Designing a nanobody against the RGS domain of Xenopus laevis Regulator of G-protein signaling 1

Target sequence: SLEKLLVSEEGQAVFRAFLKSEFSEENIEFWLACEDYKATNDSEELRCKANVIYQEFIQPNANKQINIDFSTRNSVTKDLLEPTKATFNGAQKMIFILMERDSYPRFLKSEIFFRLA

Starting nanobody sequence: EVQLVESGGGVVQPGRSLRLSCAASGFRIRLSEMHWVRQAPGKGLEWIGNIEVLGTTDYNPSLKSLVTISRDDSTNTLYLQMNSLRAEDTAIYYCARESPLRLGGKPYFKSWGKGTLVTVSS

Computed backbone of the complex, before any changes:
């Protein structure tokens, strides 16, 4: 499953390499950034990471903008004033589902997947 | 218990070639993005290049004609071939494993070796 693949750093790296070959690596990069964000305990560090994630993946004209709906983007934008560990949960879930429905089935048929064996 | 051990450094005359090795353990090098970085005396870190999971290499433009990165998946070893060495190539050479985590668009190197010293002198 995609969940099991992403437990290990090797799985993460291989899946990122696959997504990079399809020009969609922003999806796994965002997902991993959200995992790192949720593991952050210092409140000032949490706020800094929230702004970096927003600027890189979410804001209009972001260099690695992810494909999420307008309501989710607006919710994240509002939550940046007082970010919590839950700030990106909705967006992260959307991106996981996107990868699971779209990219992951192609990954399972790819040359790079067979290199994992 | 990820471990990276560089070797192959030493004193070499200008104009000669040298191949550095990085023995990896605790992970599979063929499933990782691996980098070479160097630090000359009194200088900051300088990125040399990388090899991606699929085998594609990318190099610092100023070094591209002088270096080649390769790996041997069967021995789990990363290599740096350096040609036409110059005095300014004197440095400690490190291999590093890139984390898939990206913040701010920059690679994050989770694991580093201790480095191997290359001295280019007549």
């Amino acid at each position: 499953s995609l969940e099991k693949l992403l437990v290990s750093e090797e799985g993460q790296a291989v899946f990122r390499a696959f997504l990079k070959s399809e020009f969609s690596e922003e999806n796994i990069e965002f997902w991993l950034a959200c995992e790192d964000y949720k593991a952050t305990n210092d409140s000032e560090e949490l706020r800094c990471k929230a702004n970096v994630i927003y600027q890189e993946f979410i804001q209009p004209n972001a260099n690695k903008q992810i494909n999420i709906d307008f309501s989710t983007r607006n919710s994240v934008t509002k939550d940046l004033l007082e970010p919590t560990k839950a700030t990106f949960n909705g967006a992260q879930k959307m991106i996981f589902i996107l990868m699971e429905r779209d990219s992951y089935p192609r990954f399972l048929k790819s040359e790079i997947f067979f290199r994992l064996a | 218990e990820v471990q990276l051990v560089e070797s192959g450094g030493g004193v070499v005359q200008p104009g000669r070639s040298l191949r550095l090795s990085c023995a990896a353990s605790g992970f599979r090098i063929r499933l990782s993005e691996m980098h070479w970085v160097r630090q000359a005396p009194g200088k900051g870190l300088e990125w040399i290049g990388n090899i991606e999971v699929l085998g594609t290499t990318d190099y610092n433009p100023s070094l591209k004609s002088l270096v080649t990165i390769s790996r041997d998946d069967s021995t789990n070893t990363l290599y740096l071939q350096m040609n036409s060495l110059r005095a300014e190539d004197t440095a400690i050479y490190y291999c590093a494993r890139e984390s898939p985590l990206r913040l701010g668009g920059k690679p994050y190197f989770k694991s580093w070796g201790k480095g191997t010293l290359v001295t280019v002198s007549s």

The site is mostly helical. The nanobody's CDR1 and CDR2 loops meet a nonpolar patch around target V14, A17 and L116, bordered by the charged E10, R16, K20 and R115. CDR3 runs from target E9 past L32, A33 and D36 to V52 and E56. Numbering is sequential along each chain and follows no antibody scheme.

All structures and outcomes here are computed predictions about the interface, with nothing measured. Each variant is compared with the parent sequence, the best design so far, and its changes carry forward only where stated.

Problem 1. How does P100M/L101F, in CDR3, affect the starting design?

Solution. The variant is predicted to bind worse. In the parent, P100 rests on target Q12 and A13, and L101 on target L32, A33 and D36. Losing proline's rigidity or adding a ring may disturb this fit, but the model cannot place the variant reliably.

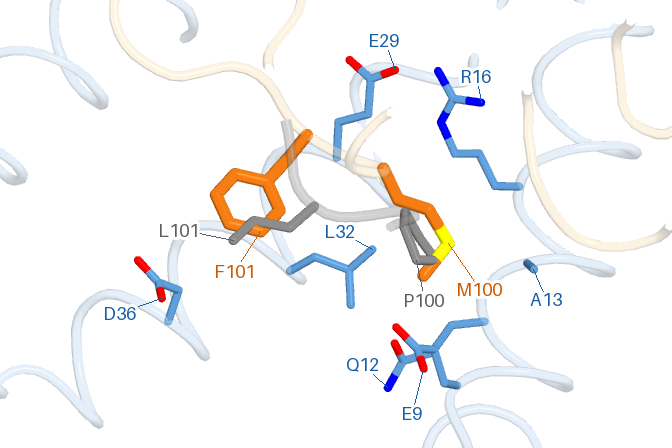
P100M/L101F near target Q12, A13, L32 and D36, with old side chains gray, new ones orange and target residues blue. The close-ups each come from a single predicted structure, whose polar contacts are dashed; a bond that most other predictions lack is treated as absent in the text.

Problem 2. What follows from R28K/L31F/L101I, spanning CDR1 and CDR3?

Solution. The predicted effect is negative. Binder R28 normally forms a salt bridge with target E10 and a hydrogen bond to the target L116 backbone, while binder L31 nestles among target E10, V14, R115 and L116. Each change keeps its chemical class but alters shape. The new pose is too uncertain to show which matters.

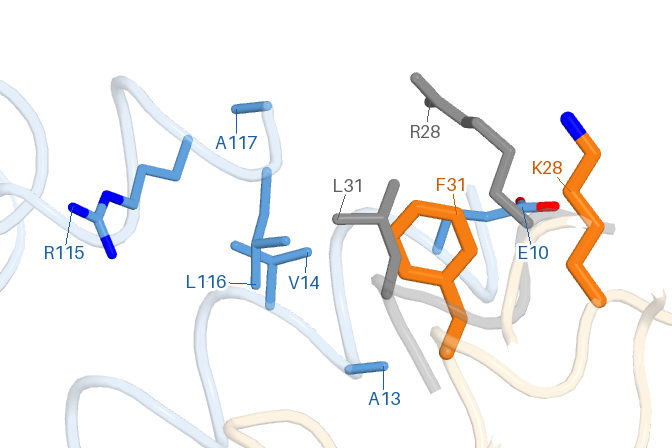
L31F and R28K beside target E10, V14, R115 and L116.

Problem 3. How does F27N/R28F/L101M/K110T compare?

Solution. Predicted binding is about the same. The changes remove the charges that pair binder R28 with target E10 and binder K110 with target E9. Those salt bridges may be dispensable or their loss offset, but without a dependable pose the result is unexplained.

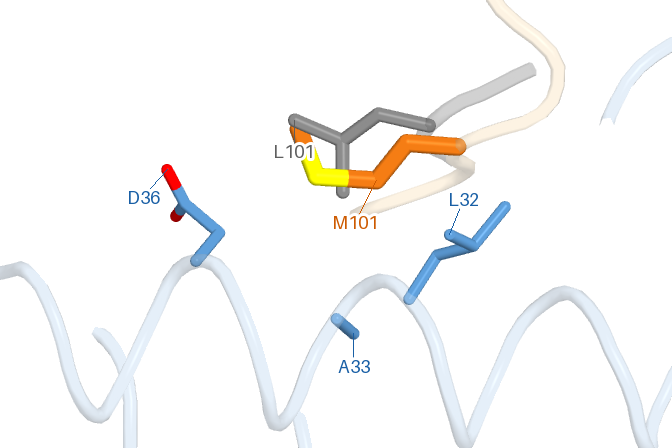
L101M beside target L32, A33 and D36.

Problem 4. What does P100T/R102E do in CDR3?

Solution. It underperforms in silico. Binder R102 lies near the positive target residues R16 and K64, so reversing its charge looks attractive. However, it also lies against target E29, which could repel a glutamate. The variant's placement is unresolved, and the loss of proline may contribute.

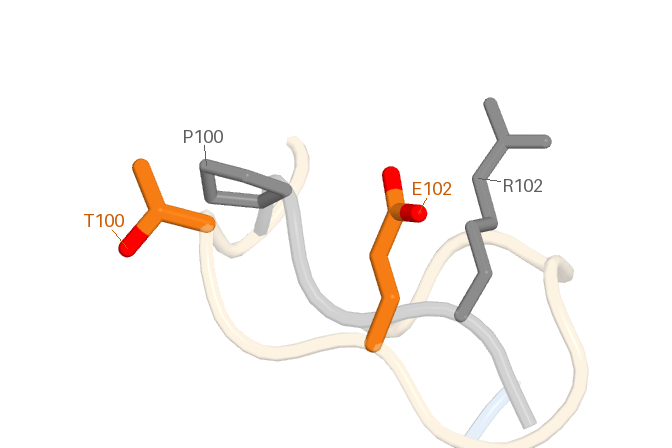
P100T/R102E, with the old binder laid onto the new pose and no target residue close enough to draw.

Problem 5. How does the model respond to R28W/R30D/G104N?

Solution. This variant is less likely to bind, by the model. In the parent, R28 pairs with target E10, R30 hydrogen-bonds to the target R115 backbone, and the G104 backbone bonds to target E56. No clear pose emerges, though a more acidic CDR1 plausibly sits poorly beside E10.

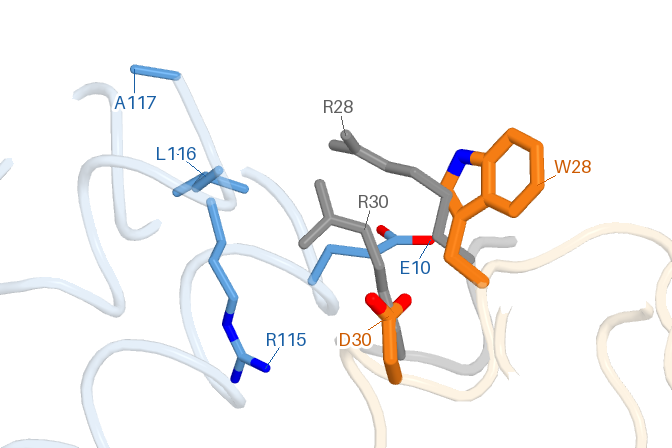
R28W and R30D near target E10, R115 and L116.

Problem 6. What happens with R28K/L101I alone?

Solution. The pair is predicted to bind worse, so the setback in Problem 2 does not require L31F. Lysine has less capacity than arginine to link target E10 and L116, and isoleucine presents a different shape to target L32, A33 and D36. Neither explanation can be checked, because the binding geometry is uncertain.

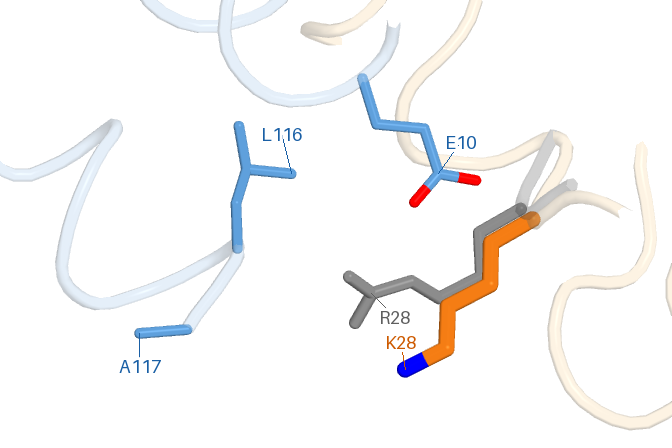
R28K near target E10, L116 and A117.

Problem 7. What is the effect of R30F/E33T/R97A?

Solution. The model predicts a negative effect. Binder E33 and R97 form salt bridges with target R16 and E9, respectively, and binder R30 donates a hydrogen bond to the target R115 backbone. Removing these charged groups together probably costs polar complementarity, although the variant has no trustworthy pose.

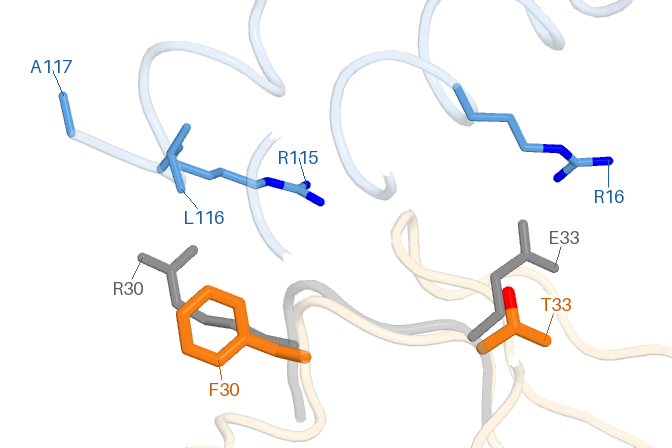
R30F and E33T near target R16, R115 and L116.

Problem 8. Where does R28K/R30M/L101I stand?

Solution. It is about level with the parent sequence in silico. Binder K28 keeps only a backbone hydrogen bond to target E10, and binder I101 makes no lasting contact. Meanwhile, binder M30 lies along target R115 and bonds to it through the backbone, and binder R102 gains contact with target R16. Only R30M separates this variant from Problem 6, so methionine appears to offset that pair's cost.

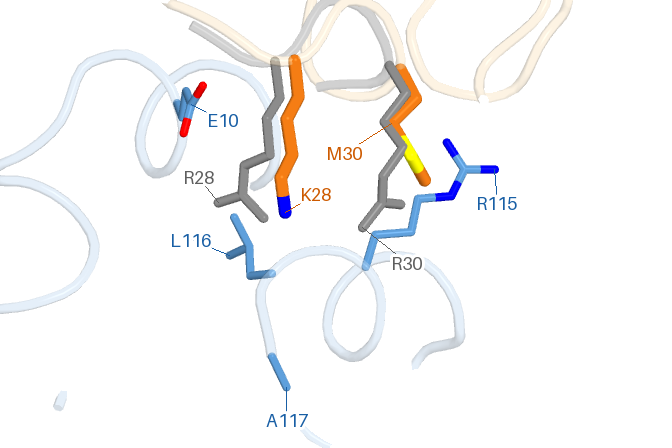
R28K and R30M beside target E10, R115 and L116.

Problem 9. What comes of G55E/T56I in CDR2?

Solution. The predicted effect is roughly neutral. Neither original residue touches the target consistently, which may explain the tolerance. Where the new side chains sit remains uncertain.

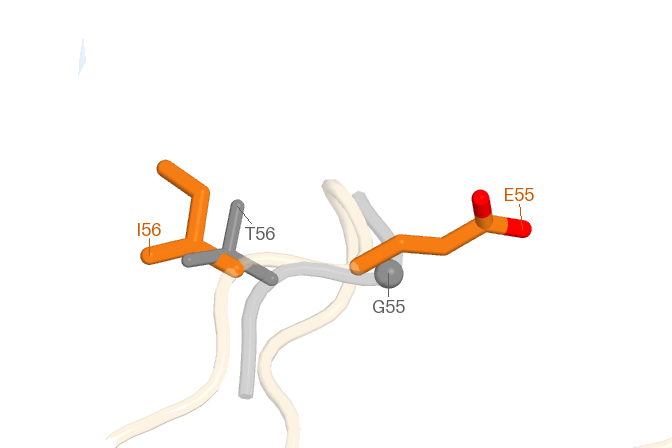
G55E/T56I, with no target residue near enough to draw.

Problem 10. How does R28K/R97Y/P100W fare?

Solution. It underperforms the parent sequence in silico. Tyrosine cannot reproduce binder R97's salt bridge with target E9, and tryptophan may be too bulky for proline's place against target Q12 and A13. With no reliable pose and R28K also present, the cause stays open.

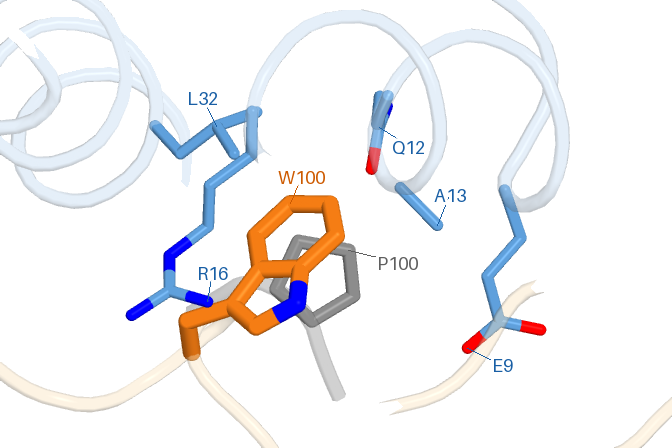
P100W near target E9, Q12, A13 and R16.

Problem 11. What does L31F/P100L do?

Solution. It is predicted to bind better and becomes the parent sequence. Binder L100 keeps proline's contacts with target Q12 and A13. Binder F31 holds target E10 and V14 but gives up R115 and L116, while binder L54 gains target A17. Binder R28 loses its packing and backbone bond to E10, and binder R30 its bond to R115.

These contacts do not readily explain the gain. Larger nonpolar side chains may fit the helix more snugly, but neither change can be credited alone.

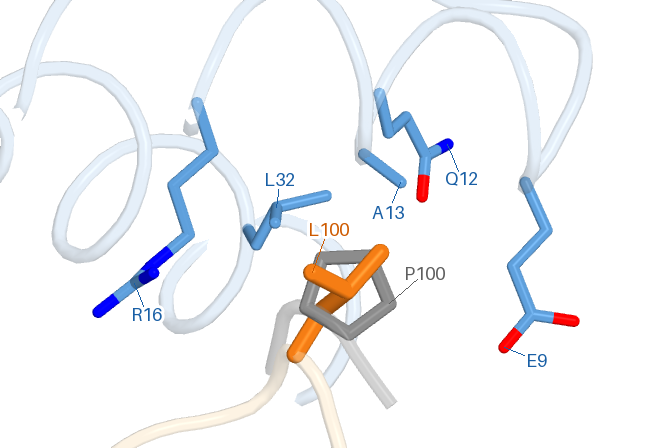
P100L beside target E9, Q12, A13 and R16.

Problem 12. How does F31Y/S32A/V53L, in CDR1 and CDR2, compare?

Solution. The predicted effect is slightly positive, and all three changes carry forward. Binder Y31 retains target E10 and V14, reaches L116 and hydrogen-bonds to its backbone, plausibly through the added hydroxyl. Binder L53 trades valine's contact with target A17 for A13, V14 and L116, a nonpolar surface suited to leucine. Binder A32, like the serine before it, makes no steady contact.

Nearby, binder R30 regains its bond to target R115, and binder L54 shifts from target A17 and I112 to R115 and L116.

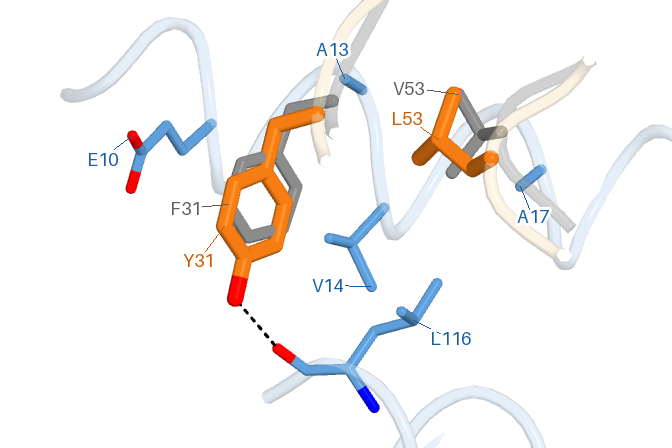
F31Y and V53L among target E10, A13, V14 and L116.

Problem 13. What results from E52D/L101I/Y108S/K110D?

Solution. The variant outperforms in silico and becomes the parent sequence. Binder I101 touches target L32 as well as the A33 and D36 that leucine reaches in the preceding parent. Binder D52 and D110 give up salt bridges to target K20 and E9, respectively, and binder position 108 has no steady contact either way.

Those bridges therefore seem expendable. The added packing may help, but I101 makes no lasting contact in Problem 8, so its fit appears to depend on the surrounding sequence.

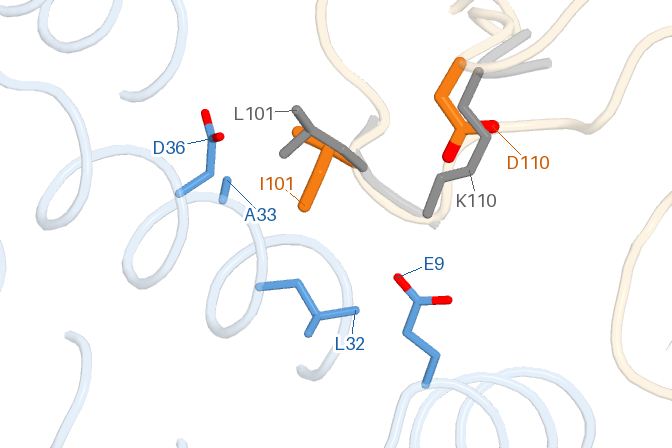
L101I and K110D with target E9, L32, A33 and D36.

Problem 14. What is the outcome of R28K/E33T/L53I/K106G?

Solution. By the model, binding becomes less likely. Binder T33 loses glutamate's salt bridges with target R16 and K20. Binder K28 still pairs with target E10, binder I53 adds target A17, and position 106 stays uninvolved. Elsewhere, binder Y31 no longer packs against target L116, nor binder I101 against target L32. The missing acid and looser packing are both plausible causes.

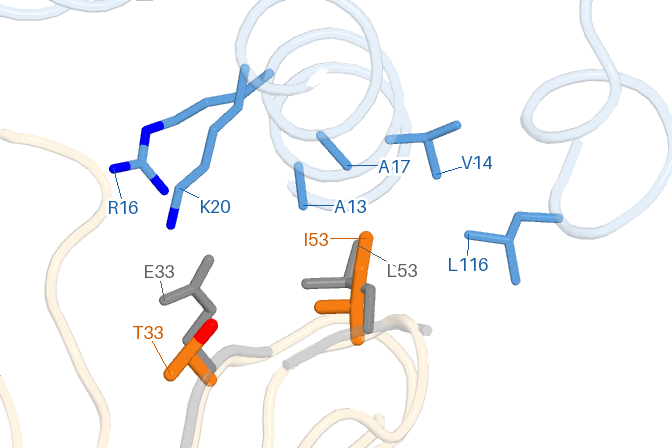
L53I and E33T near target V14, R16, A17 and K20.

Problem 15. How does L54E/R102D affect the interface?

Solution. The variant is predicted to bind far worse. In the parent, L54 leans on target L116 and R102 forms a salt bridge with target E29. The changes would put one acid against a nonpolar side chain and another beside a like charge. Either could be costly, though the model finds no convincing arrangement to inspect.

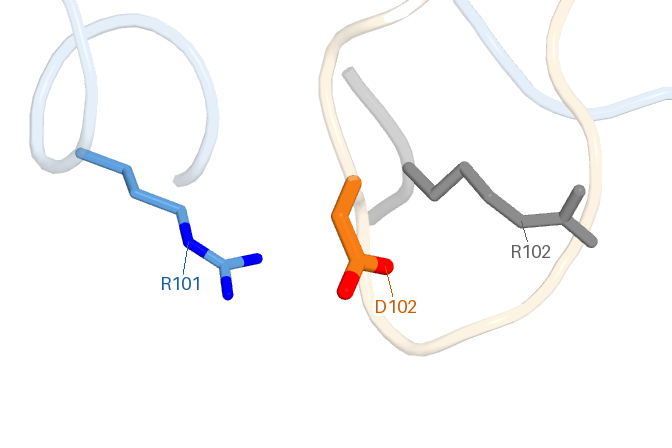
R102D with target R101, shown with the old binder laid onto the new pose.

Problem 16. What happens when Y31L/I101L restores two starting residues?

Solution. The predicted effect is negative. Binder L31 still touches target E10 and L116 but loses V14 and the hydrogen bond to the L116 backbone. Binder L101 keeps target A33 and D36 but loses L32. Both leucines seem to fit less completely here, although their separate costs are unknown.

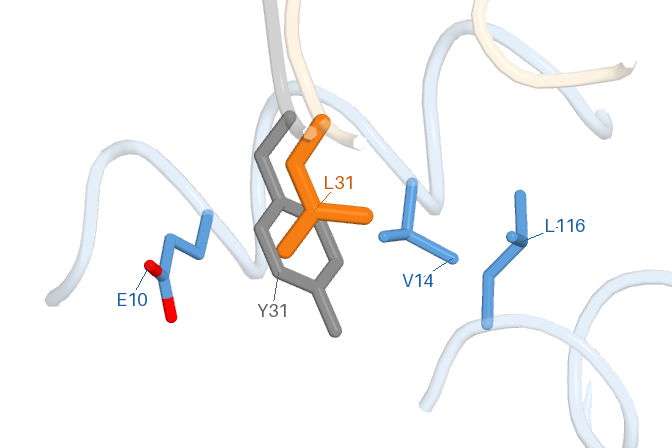
Y31L beside target E10, V14 and L116.

Problem 17. How does R30I/Y31H/I101K/L103F perform?

Solution. It underperforms by a wide margin in silico, despite several new contacts. Binder H31 keeps the bond to the target L116 backbone and adds one to E10, binder K101 forms a salt bridge with target D36, and binder F103 reaches target A33 as well as V52. Position 30 remains marginal.

However, K101 gives up isoleucine's packing on target L32, A33 and D36, H31 no longer packs against L116, and binder R28 loses its bridge to E10. New polar bonds may be poor compensation for nonpolar contact, since polar groups must shed water to form them.

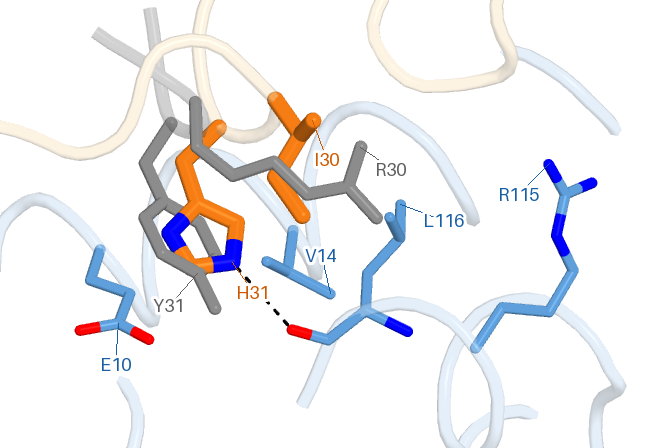
Y31H and R30I near target E10, V14, R115 and L116.

Problem 18. What does R28K/Y31F do in CDR1?

Solution. Predicted binding is worse. Binder F31 preserves the packing on target E10, V14 and L116 but lacks the hydroxyl and loses the bond to the L116 backbone. Binder K28 only grazes E10, where arginine forms a salt bridge. Binder E98 gains bridges to target R16 and K20, while binder E33 loses R16 and binder I101 loses target D36. The lost polar links in CDR1 are a reasonable explanation, though neither change is isolated.

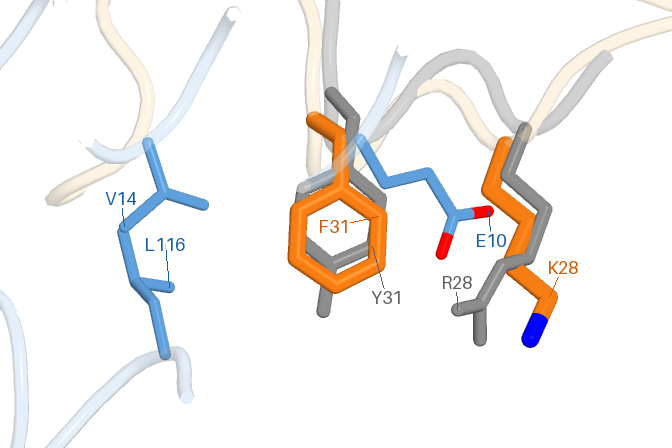
Y31F and R28K beside target E10, V14 and L116.

Problem 19. What follows from L54V/G104K, in CDR2 and CDR3?

Solution. The variant is more likely to bind, by the model, and both changes are kept. Binder V54 retains its backbone hydrogen bond to target R115 and moves its packing from L116 to R115. Where glycine only brushes target V52 and E56, binder K104 lies against E56 and bonds to it through the backbone. Lysine's charge may suit this acidic neighbor, although no salt bridge appears.

Elsewhere, binder E98 pairs with target R16 and binder L100 reaches target E9, while binder R97 loses its bridge to E9. Binder R102 packs against R16, and its charge no longer crowds target K64. The benefit may be spread across these adjustments.

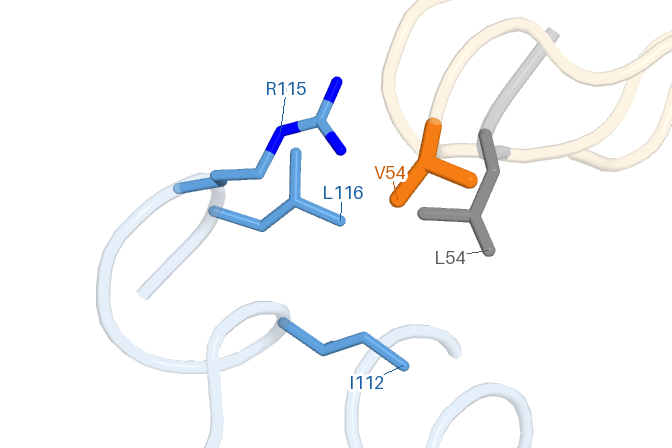
L54V near target I112, R115 and L116.

The best design overall carries L31Y/S32A/E52D/V53L/L54V/P100L/L101I/G104K/Y108S/K110D. It is predicted to bind far better than the starting nanobody, and its interface is modelled with confidence.

Final sequence: EVQLVESGGGVVQPGRSLRLSCAASGFRIRYAEMHWVRQAPGKGLEWIGNIDLVGTTDYNPSLKSLVTISRDDSTNTLYLQMNSLRAEDTAIYYCARESLIRLKGKPSFDSWGKGTLVTVSS

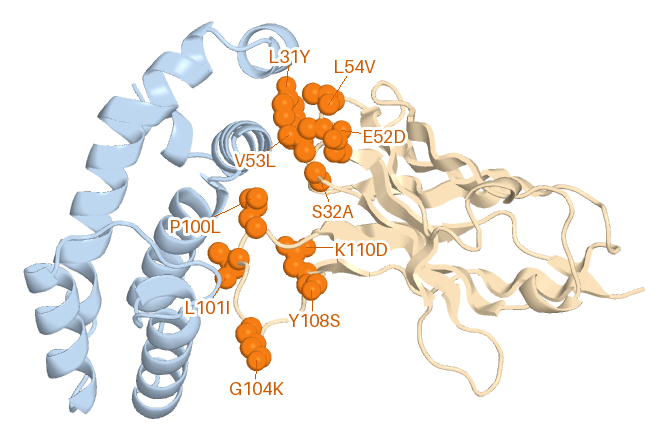
The whole final complex, with the target pale blue, the binder pale orange and side chains that differ from the start as orange spheres.

For this target, the predictions favor nonpolar side chains fitted against the helices, with polar partners around them. At binder position 31 they favor tyrosine, which combines packing with a hydrogen bond to the target L116 backbone. Binder L53 covers target A13, V14 and L116, with binder V54 alongside on target R115. In CDR3, the favored set is L100 on target E9 and A13, I101 on target L32 and D36, L103 on target V52 and I53, and K104 against target E56.

Among the charges, the favored design keeps binder R28 opposite target E10, binder E33 and E98 opposite target K20 and R16, and binder K106 opposite target D36. Salt bridges from binder positions 52 and 110 appear optional. The predictions discourage acids at binder positions 54 and 102, lysine at 28 or 101, and threonine at 33. Because every variant combines changes, these preferences are best supported in the combinations shown.